# Reshaping a nanobody against a Companilactobacillus NAD(P)-binding domain

The nanobody covered a patch of loops and helices on an NAD(P)-binding domain-containing protein from Companilactobacillus, where aromatic and aliphatic side chains lay among serines, glycines and a few charges.

Target sequence: MENVLIIGATGSIGSIVRKNLLESSDSHLTLFVRDTSKIKDVNIERESVVSGDAAKISDINSAIEDQDIVFVSVTGNLPEIAQNIVTAMDDEAVQRIIFISSMGIYNEVNSDGDSNNISSALIPYRKAADVIEQSDLDSTIIRPSWFDDELDTNYQLTFKGETFVGRNVSRNSVADLATRIINEPTLYENESLGISRA

Starting nanobody: QVQLQESGGGLVQSGGSLRLSCAASRNIDEFFSMGWYRQAPGNQRELVASINLFGFKDYVDSVKGRFTISRDIAENTVYLQMNSLNPEDTAVYYCKGTIYPADDNPDYWGKGTQVTVSS

Structure prediction before any mutation:
């Protein structure tokens, strides 16, 4: 039985990963949330709810203790959050992280405009990925393409150093990839994966 | 902390053109997407056009070929060029901005600008 920490458990990706893991594994889930009132239908035999702020290192330290795998899908001050998570994982000797970043962080997307500049919207996602990739952790970075409202799980992957392929992805596909990695943690160790509809 | 201000609405004859502008209080290069929505009385607010940080554009079918969304980072403004207007385009047009691509973030909305197309 694996202990899985979900940082971002109320977000659209995190909530699907939560559901998928309850259905596909016997893992124990720790749900890290800022506002516990947003978590519904807690299965007390399978789940623990922890309230905290990912920007506060002491909250992250307590949440990471005794975990096997950390899954992260959040917004906010991502470089600070990523650094807090890396520091806490080092402190607690937890090695495996799956982190949701974004397409375009390596300037790997062929855009429709003439701009060669990476949008400043992507800077926090790139900095957070760098923090994680430069650490000693066993990390997988997932870089979703543009979310749409489709419900499929038909996707393709590109690796770091490749031109990003495709434009859109369902949230179900991103959560499916994350769930597969959580259930088989040796998949895609130390990879950065672009994901889009096949 | 993000303010969006629309301008350029008004009254126009059927077949005419208008250009809407949306000025942002924040550098528009910081948005993952920006777009235009409209709402006629008694209807739900509907997407008209959007543009994301890669320049990918999306349009509702009823405006394809007539409306063009664009942005000018230097002017910090998103535009909607509306050509061949018809009375069914009459609505309040709202600018929308999304700073984070996920989910649990507030969308930022302007106050709207009225577009009225007379027959």
């Amino acid at each position: 039985m694996e202990n899985v920490l979900i940082i971002g458990a109320t977000g659209s990706i995190g909530s699907i990963v939560r559901k998928n893991l309850l259905e596909s594994s016997d893992s124990h889930l720790t749900l890290f949330v800022r506002d516990t009132s947003k978590i519904k239908d807690v299965n007390i035999e399978r789940e623990s709810v922890v309230s905290g702020d990912a920007a506060k290192i002491s909250d992250i330290n307590s949440a990471i203790e005794d975990q096997d795998i950390v899954f992260v899908s959040v917004t906010g001050n991502l470089p600070e959050i990523a650094q807090n998570i890396v520091t806490a994982m080092d402190d607690e000797a937890v090695q495996r992280i799956i982190f949701i970043s974004s397409m375009g962080i390596y300037n790997e997307v062929n855009s429709d405009g003439d701009s060669n500049n990476i949008s400043s919207a992507l800077i926090p996602y790139r900095k957070a990925a760098d923090v994680i990739e430069q650490s000693d952790l066993d990390s997988t970075i997932i870089r979703p393409s543009w979310f749409d409202d489709e419900l499929d799980t038909n996707y393709q992957l590109t690796f770091k150093g490749e031109t990003f392929v495709g434009r859109n992805v369902s949230r179900n596909s991103v959560a499916d990839l994350a769930t597969r990695i959580i259930n088989e943690p040796t998949l895609y160790e130390n990879e950065s994966l672009g994901i889009s509809r096949a | 902390q993000v303010q969006l201000q629309e301008s350029g609405g008004g009254l126009v004859q059927s077949g005419g053109s208008l250009r809407l502008s949306c000025a942002a209080s924040r550098n528009i290069d910081e948005f993952f997407s920006m777009g235009w929505y409209r709402q006629a009385p008694g209807n739900q607010r509907e997407l008209v056009a959007s543009i994301n940080l890669f320049g990918f554009k999306d349009y509702v079918d009823s405006v394809k070929g007539r409306f063009t969304i664009s942005r000018d980072i230097a002017e910090n403004t998103v535009y909607l060029q509306m050509n061949s207007l018809n009375p069914e385009d009459t609505a309040v047009y709202y600018c929308k901005g999304t700073i984070y691509p996920a989910d649990d973030n507030p969308d930022y909305w302007g106050k709207g600008t009225q577009v009225t197309v007379s027959s």

All structures were predicted, and each swap's effect was inferred from a computed rating of the interface rather than measured. Numbering runs sequentially along each chain, not by an antibody scheme, and residues are the nanobody's unless marked as the target's.

## F31L, S33G and L53N

In the starting design, F31 grazed target A121, S33 rested on target W146, and L53 lay against target S119 and L122. Predicted affinity fell. The nanobody shifted, N53 kept only target S119, and D29 and F54 lost backbone hydrogen bonds. Reduced nonpolar contact may have loosened the fit.

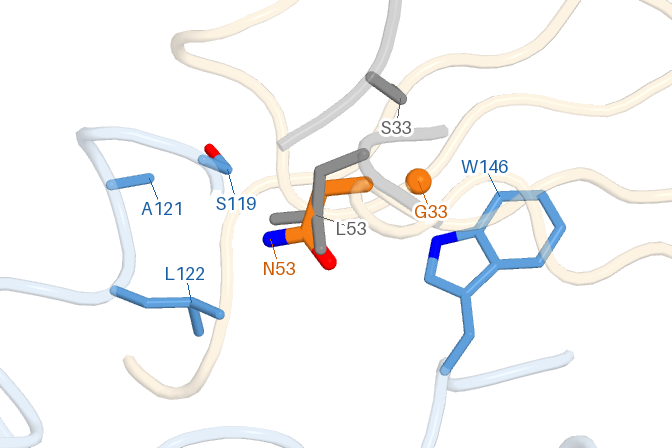
L53N and S33G near target S119, L122 and W146, with old side chains gray, new ones orange and target residues blue. Throughout, dashed lines are the polar contacts of just the one model drawn; the discussion ignores those that don't recur across predictions.

## D29V, F54Y and Y100R

D29 hydrogen-bonded to target S119, S120 and A121, F54 nestled against target M103, G104, V109 and L122, and Y100 touched target T75. This mutant was expected to be a far weaker binder. It could not be placed reliably, so no contacts explained the loss.

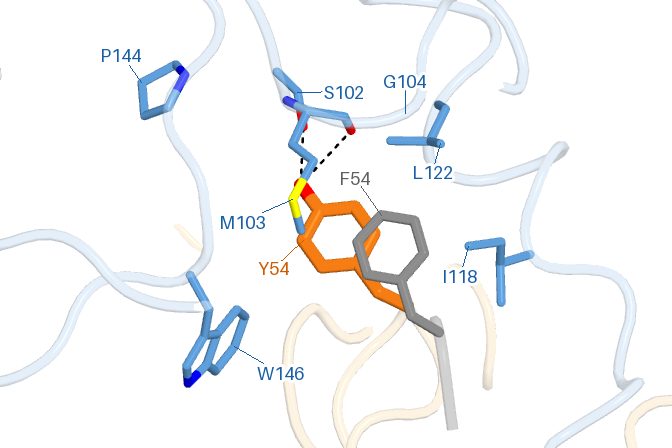
F54Y near target M103, G104 and L122.

## F54T and Y100S

These swaps shrank two aromatics, F54 on the patch around target M103 and Y100 beside target T75. The mutant was inferior by the score. Its position was uncertain, but small polar side chains plausibly could not cover the same surface.

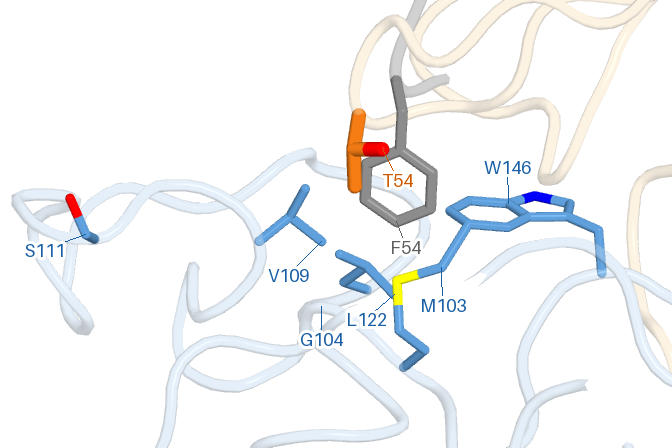
F54T near target M103, V109 and L122.

## F32Y, G55N and Y100W

F32 contacted target A121, L122, Y125 and W146, G55 skimmed target D112, and Y100 met target T75. Predicted affinity hardly moved. Y32 retained only target W146, while W100 reached target S102 and hydrogen-bonded to target Y125, so gains and losses may have cancelled.

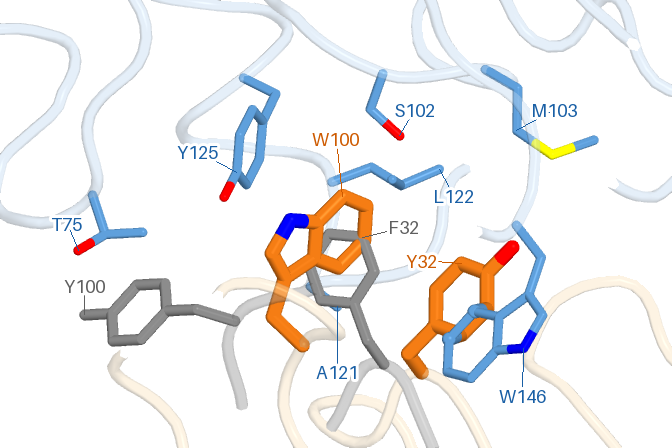
F32Y and Y100W near target S102, Y125 and W146.

## F31W, F32N and N52V

F31 lay at the rim by target A121, while F32 and N52 both leaned on target W146. Predicted affinity fell sharply, and no dependable binding mode emerged. Putting a polar amide among F32's hydrophobic partners was one possible cause.

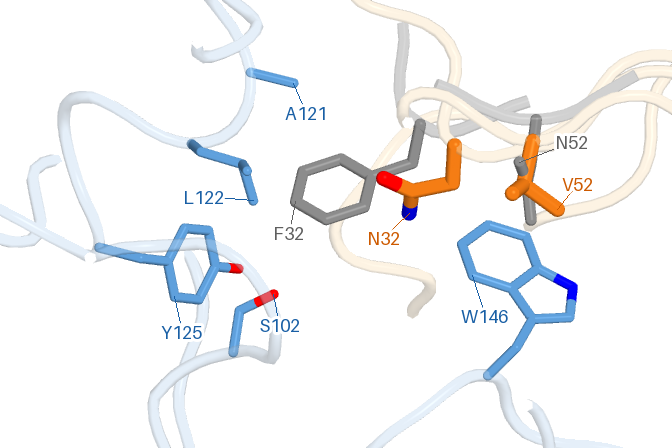
F32N and N52V near target L122, Y125 and W146.

## N52S and F56W

N52 touched target W146, and F56 lay against target D112 and R167. The mutant was about level with the running best by the score. S52 kept its partner, and the larger W56 spanned target M103, V109 and R167, a wider reach that brought no net benefit here.

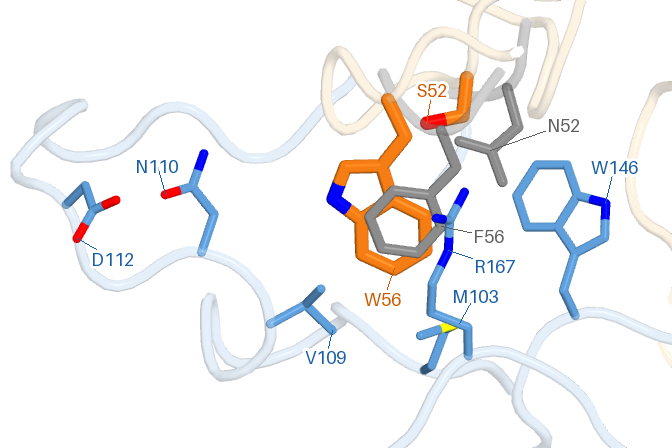
F56W and N52S near target M103, V109, W146 and R167.

## D29L and D103N

Both aspartates hydrogen-bonded to serines, D29 to target S119 and S120 and D103 to target S12. A much weaker binder was predicted. No trustworthy complex formed in the model, so blaming the lost carboxylates remained conjecture.

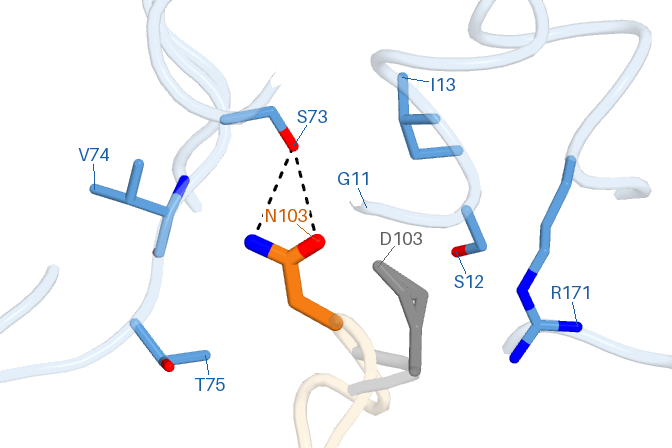
D103N near target G11, S12 and R171.

## F31N, F56S and D103N

F31 brushed target A121, F56 covered target D112 and R167, and D103 bonded to target S12. The mutant was far inferior by the score and had no reliable placement. D103N had again accompanied a steep loss, though removing two rings could also have explained it.

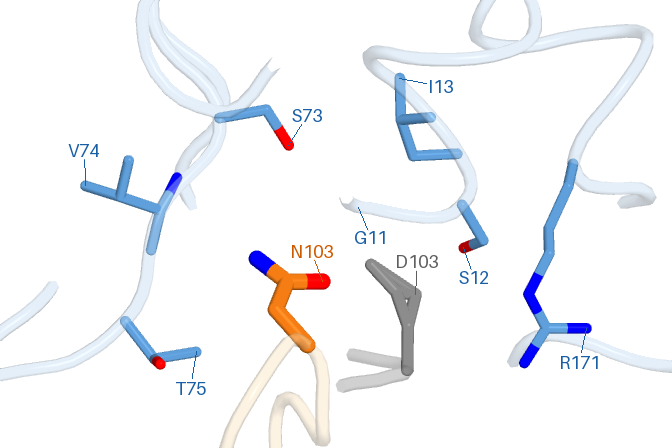
D103N, laid onto the earlier design's pose, near target S12 and R171.

## F31Y, F56T and N105T

F31 bordered target A121, F56 met target D112 and R167, and N105 hydrogen-bonded to target T75. Predicted affinity dropped steeply. The new contacts were unresolved, but this second loss with a small residue at 56 suggested that a ring mattered there.

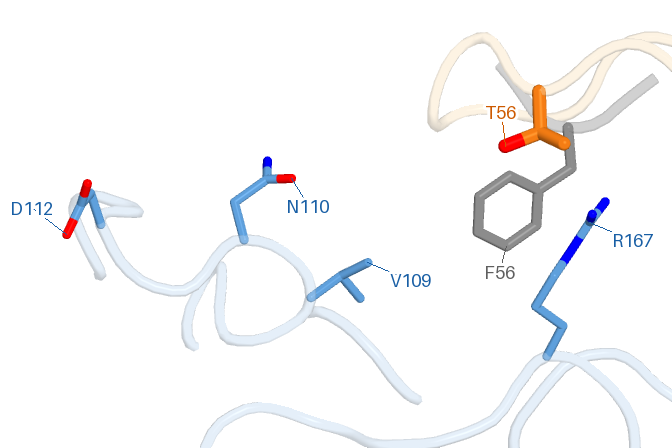
F56T near target V109, D112 and R167.

## F56W and D103E

The running best was still the starting design, with F56 on target D112 and R167 and D103 bonded to target S12. Predicted affinity rose, and both swaps were carried forward. W56 kept those partners and added target M103 and V109, whereas E103 only skimmed the loop around target S12. The broader indole probably helped, but F56W had brought no gain alongside N52S, so the accompanying swap seemed to matter.

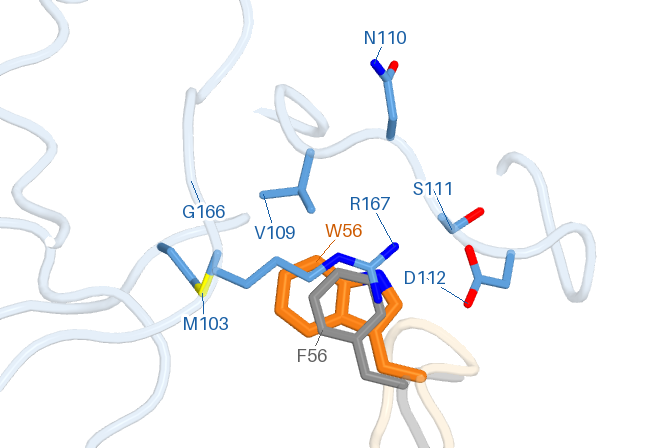
F56W near target M103, V109, D112 and R167.

## E30D and S33V

E30 made glancing contact with target S120 and A121, and S33 sat on target W146. Expected to be a stronger binder, this mutant became the running best. D30 hydrogen-bonded to target S120 through both backbone and side chain, V33 stayed on target W146, and P101 settled against target T75, L78 and Y125. The shorter acid may have fitted the serine better, and valine offered the indole a nonpolar neighbor.

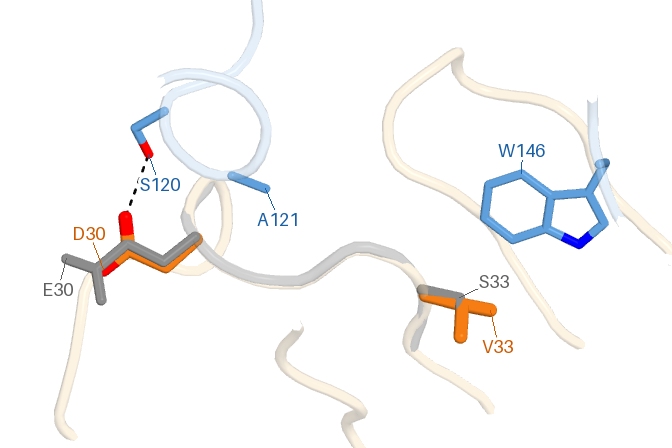
E30D and S33V near target S120, A121 and W146.

## L53I, P101S and A102P

L53 contacted target S119 and L122, P101 lay on target T75, L78 and Y125, and A102 scarcely reached target T75. The mutant was superior by the score, and all three swaps were kept.

The nanobody shifted, with I53 holding the same partners and S101 only target T75. P102 now pressed against target S73, V74, I100 and Y125, and its backbone hydrogen-bonded to target S12 and I13. Proline restricts backbone rotation, so moving it one position along may have shaped CDR3 to this surface.

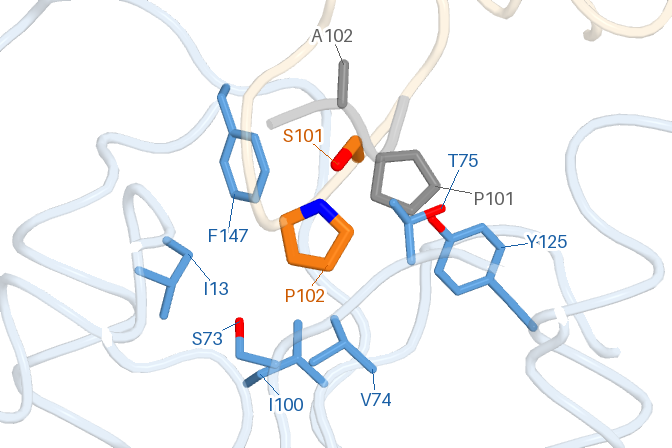
A102P and P101S, with the old binder laid onto the new pose, near target I13, V74, T75 and Y125.

## N105G and D107S

In the new running best, N105 rested on target W146, while D107 had no consistent partner. Predicted affinity fell. G105 left the tryptophan, the nanobody moved, and F54 lost its backbone bond to target D112. Glycine may have both removed a contact and slackened CDR3.

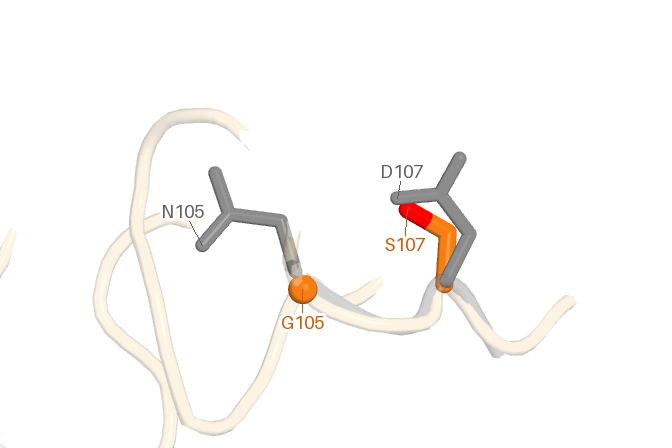
N105G and D107S, with the old binder laid onto the new pose and no target residue near enough to draw.

## N27D and Y100H

N27 only grazed target S120, but Y100 now lay among target S101, S102, Y125, W146 and F147, hydrogen-bonding to the backbone of target S101. The mutant was expected to bind far more weakly. H100 made only faint contacts, and P102 lost its bond to target I13. Histidine was probably too short to fill the tyrosine's site, although the added charge at 27 could have contributed.

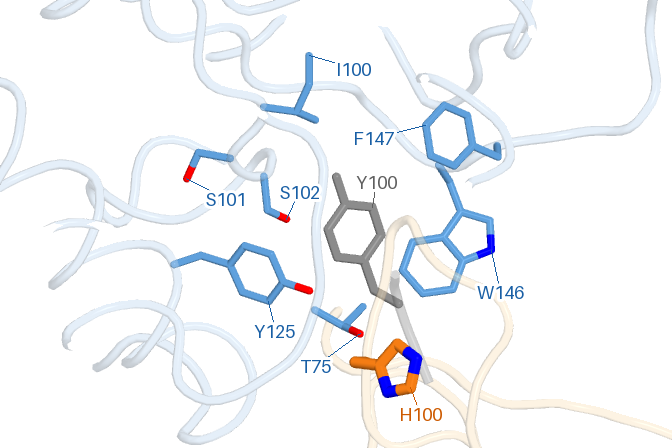
Y100H near target S101, Y125, W146 and F147.

## I53T and G55N

I53 leaned on target S119 and L122, and G55 brushed target D112. Predicted affinity was essentially unchanged, and neither swap was kept. T53 hydrogen-bonded to target S119 and N55 met target D112, but D29 lost its bonds to that serine, perhaps an even trade.

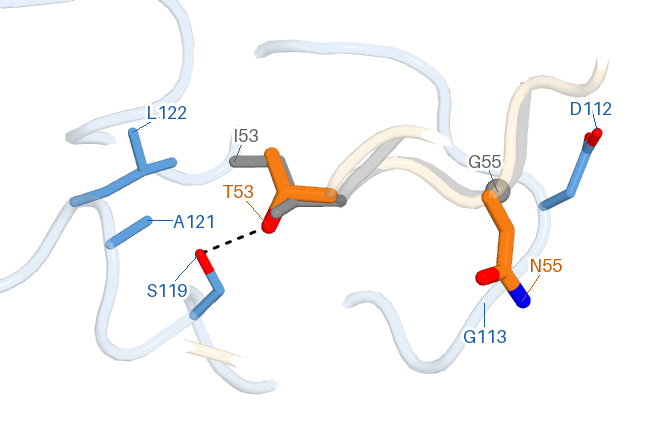
I53T and G55N near target D112, S119 and L122.

## D29T and Y100F

D29 bonded along target S119 to A121, and Y100 to the backbone of target S101. By the score, this mutant was far inferior. The nanobody shifted, and while T29 preserved much of its network, F100 merely grazed target Y125. This pointed to the missing tyrosine hydroxyl, though neither swap was tested alone.

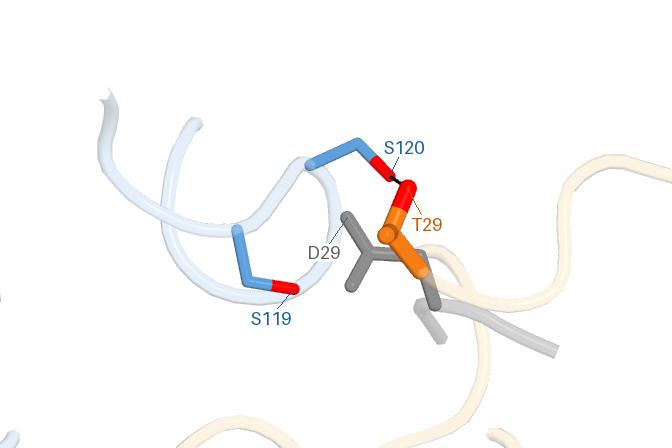
D29T near target S119 and S120.

## What the target wants from a binder

The best design overall carried E30D, S33V, L53I, F56W, P101S, A102P and D103E. Its interface was modelled with confidence, and it was expected to be a far stronger binder than the starting nanobody.

Final sequence: QVQLQESGGGLVQSGGSLRLSCAASRNIDDFFVMGWYRQAPGNQRELVASINIFGWKDYVDSVKGRFTISRDIAENTVYLQMNSLNPEDTAVYYCKGTIYSPEDNPDYWGKGTQVTVSS

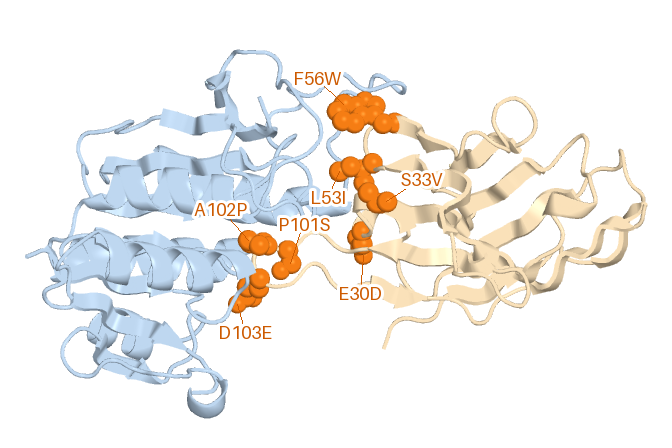
The final complex, with the target pale blue, the binder pale orange and side chains that differ from the start as orange spheres.

The predictions favored short acids at 29 and 30, hydrogen-bonding around target S120, and nonpolar F32 and V33 against target W146. In CDR2 they favored large aromatics, F54 and W56, over target M103 and V109. In CDR3 they favored a tyrosine at 100 reaching the backbone of target S101, and a proline at 102 beside target V74 and Y125.

Because swaps always came in groups, the cautions remained inferences. The predictions disfavored mutants with small polar residues at 32, 54 or 56, glycine at 33 or 105, or no acid at 29 or 103, along with those that replaced Y100 once it was seated among the target's aromatic rings.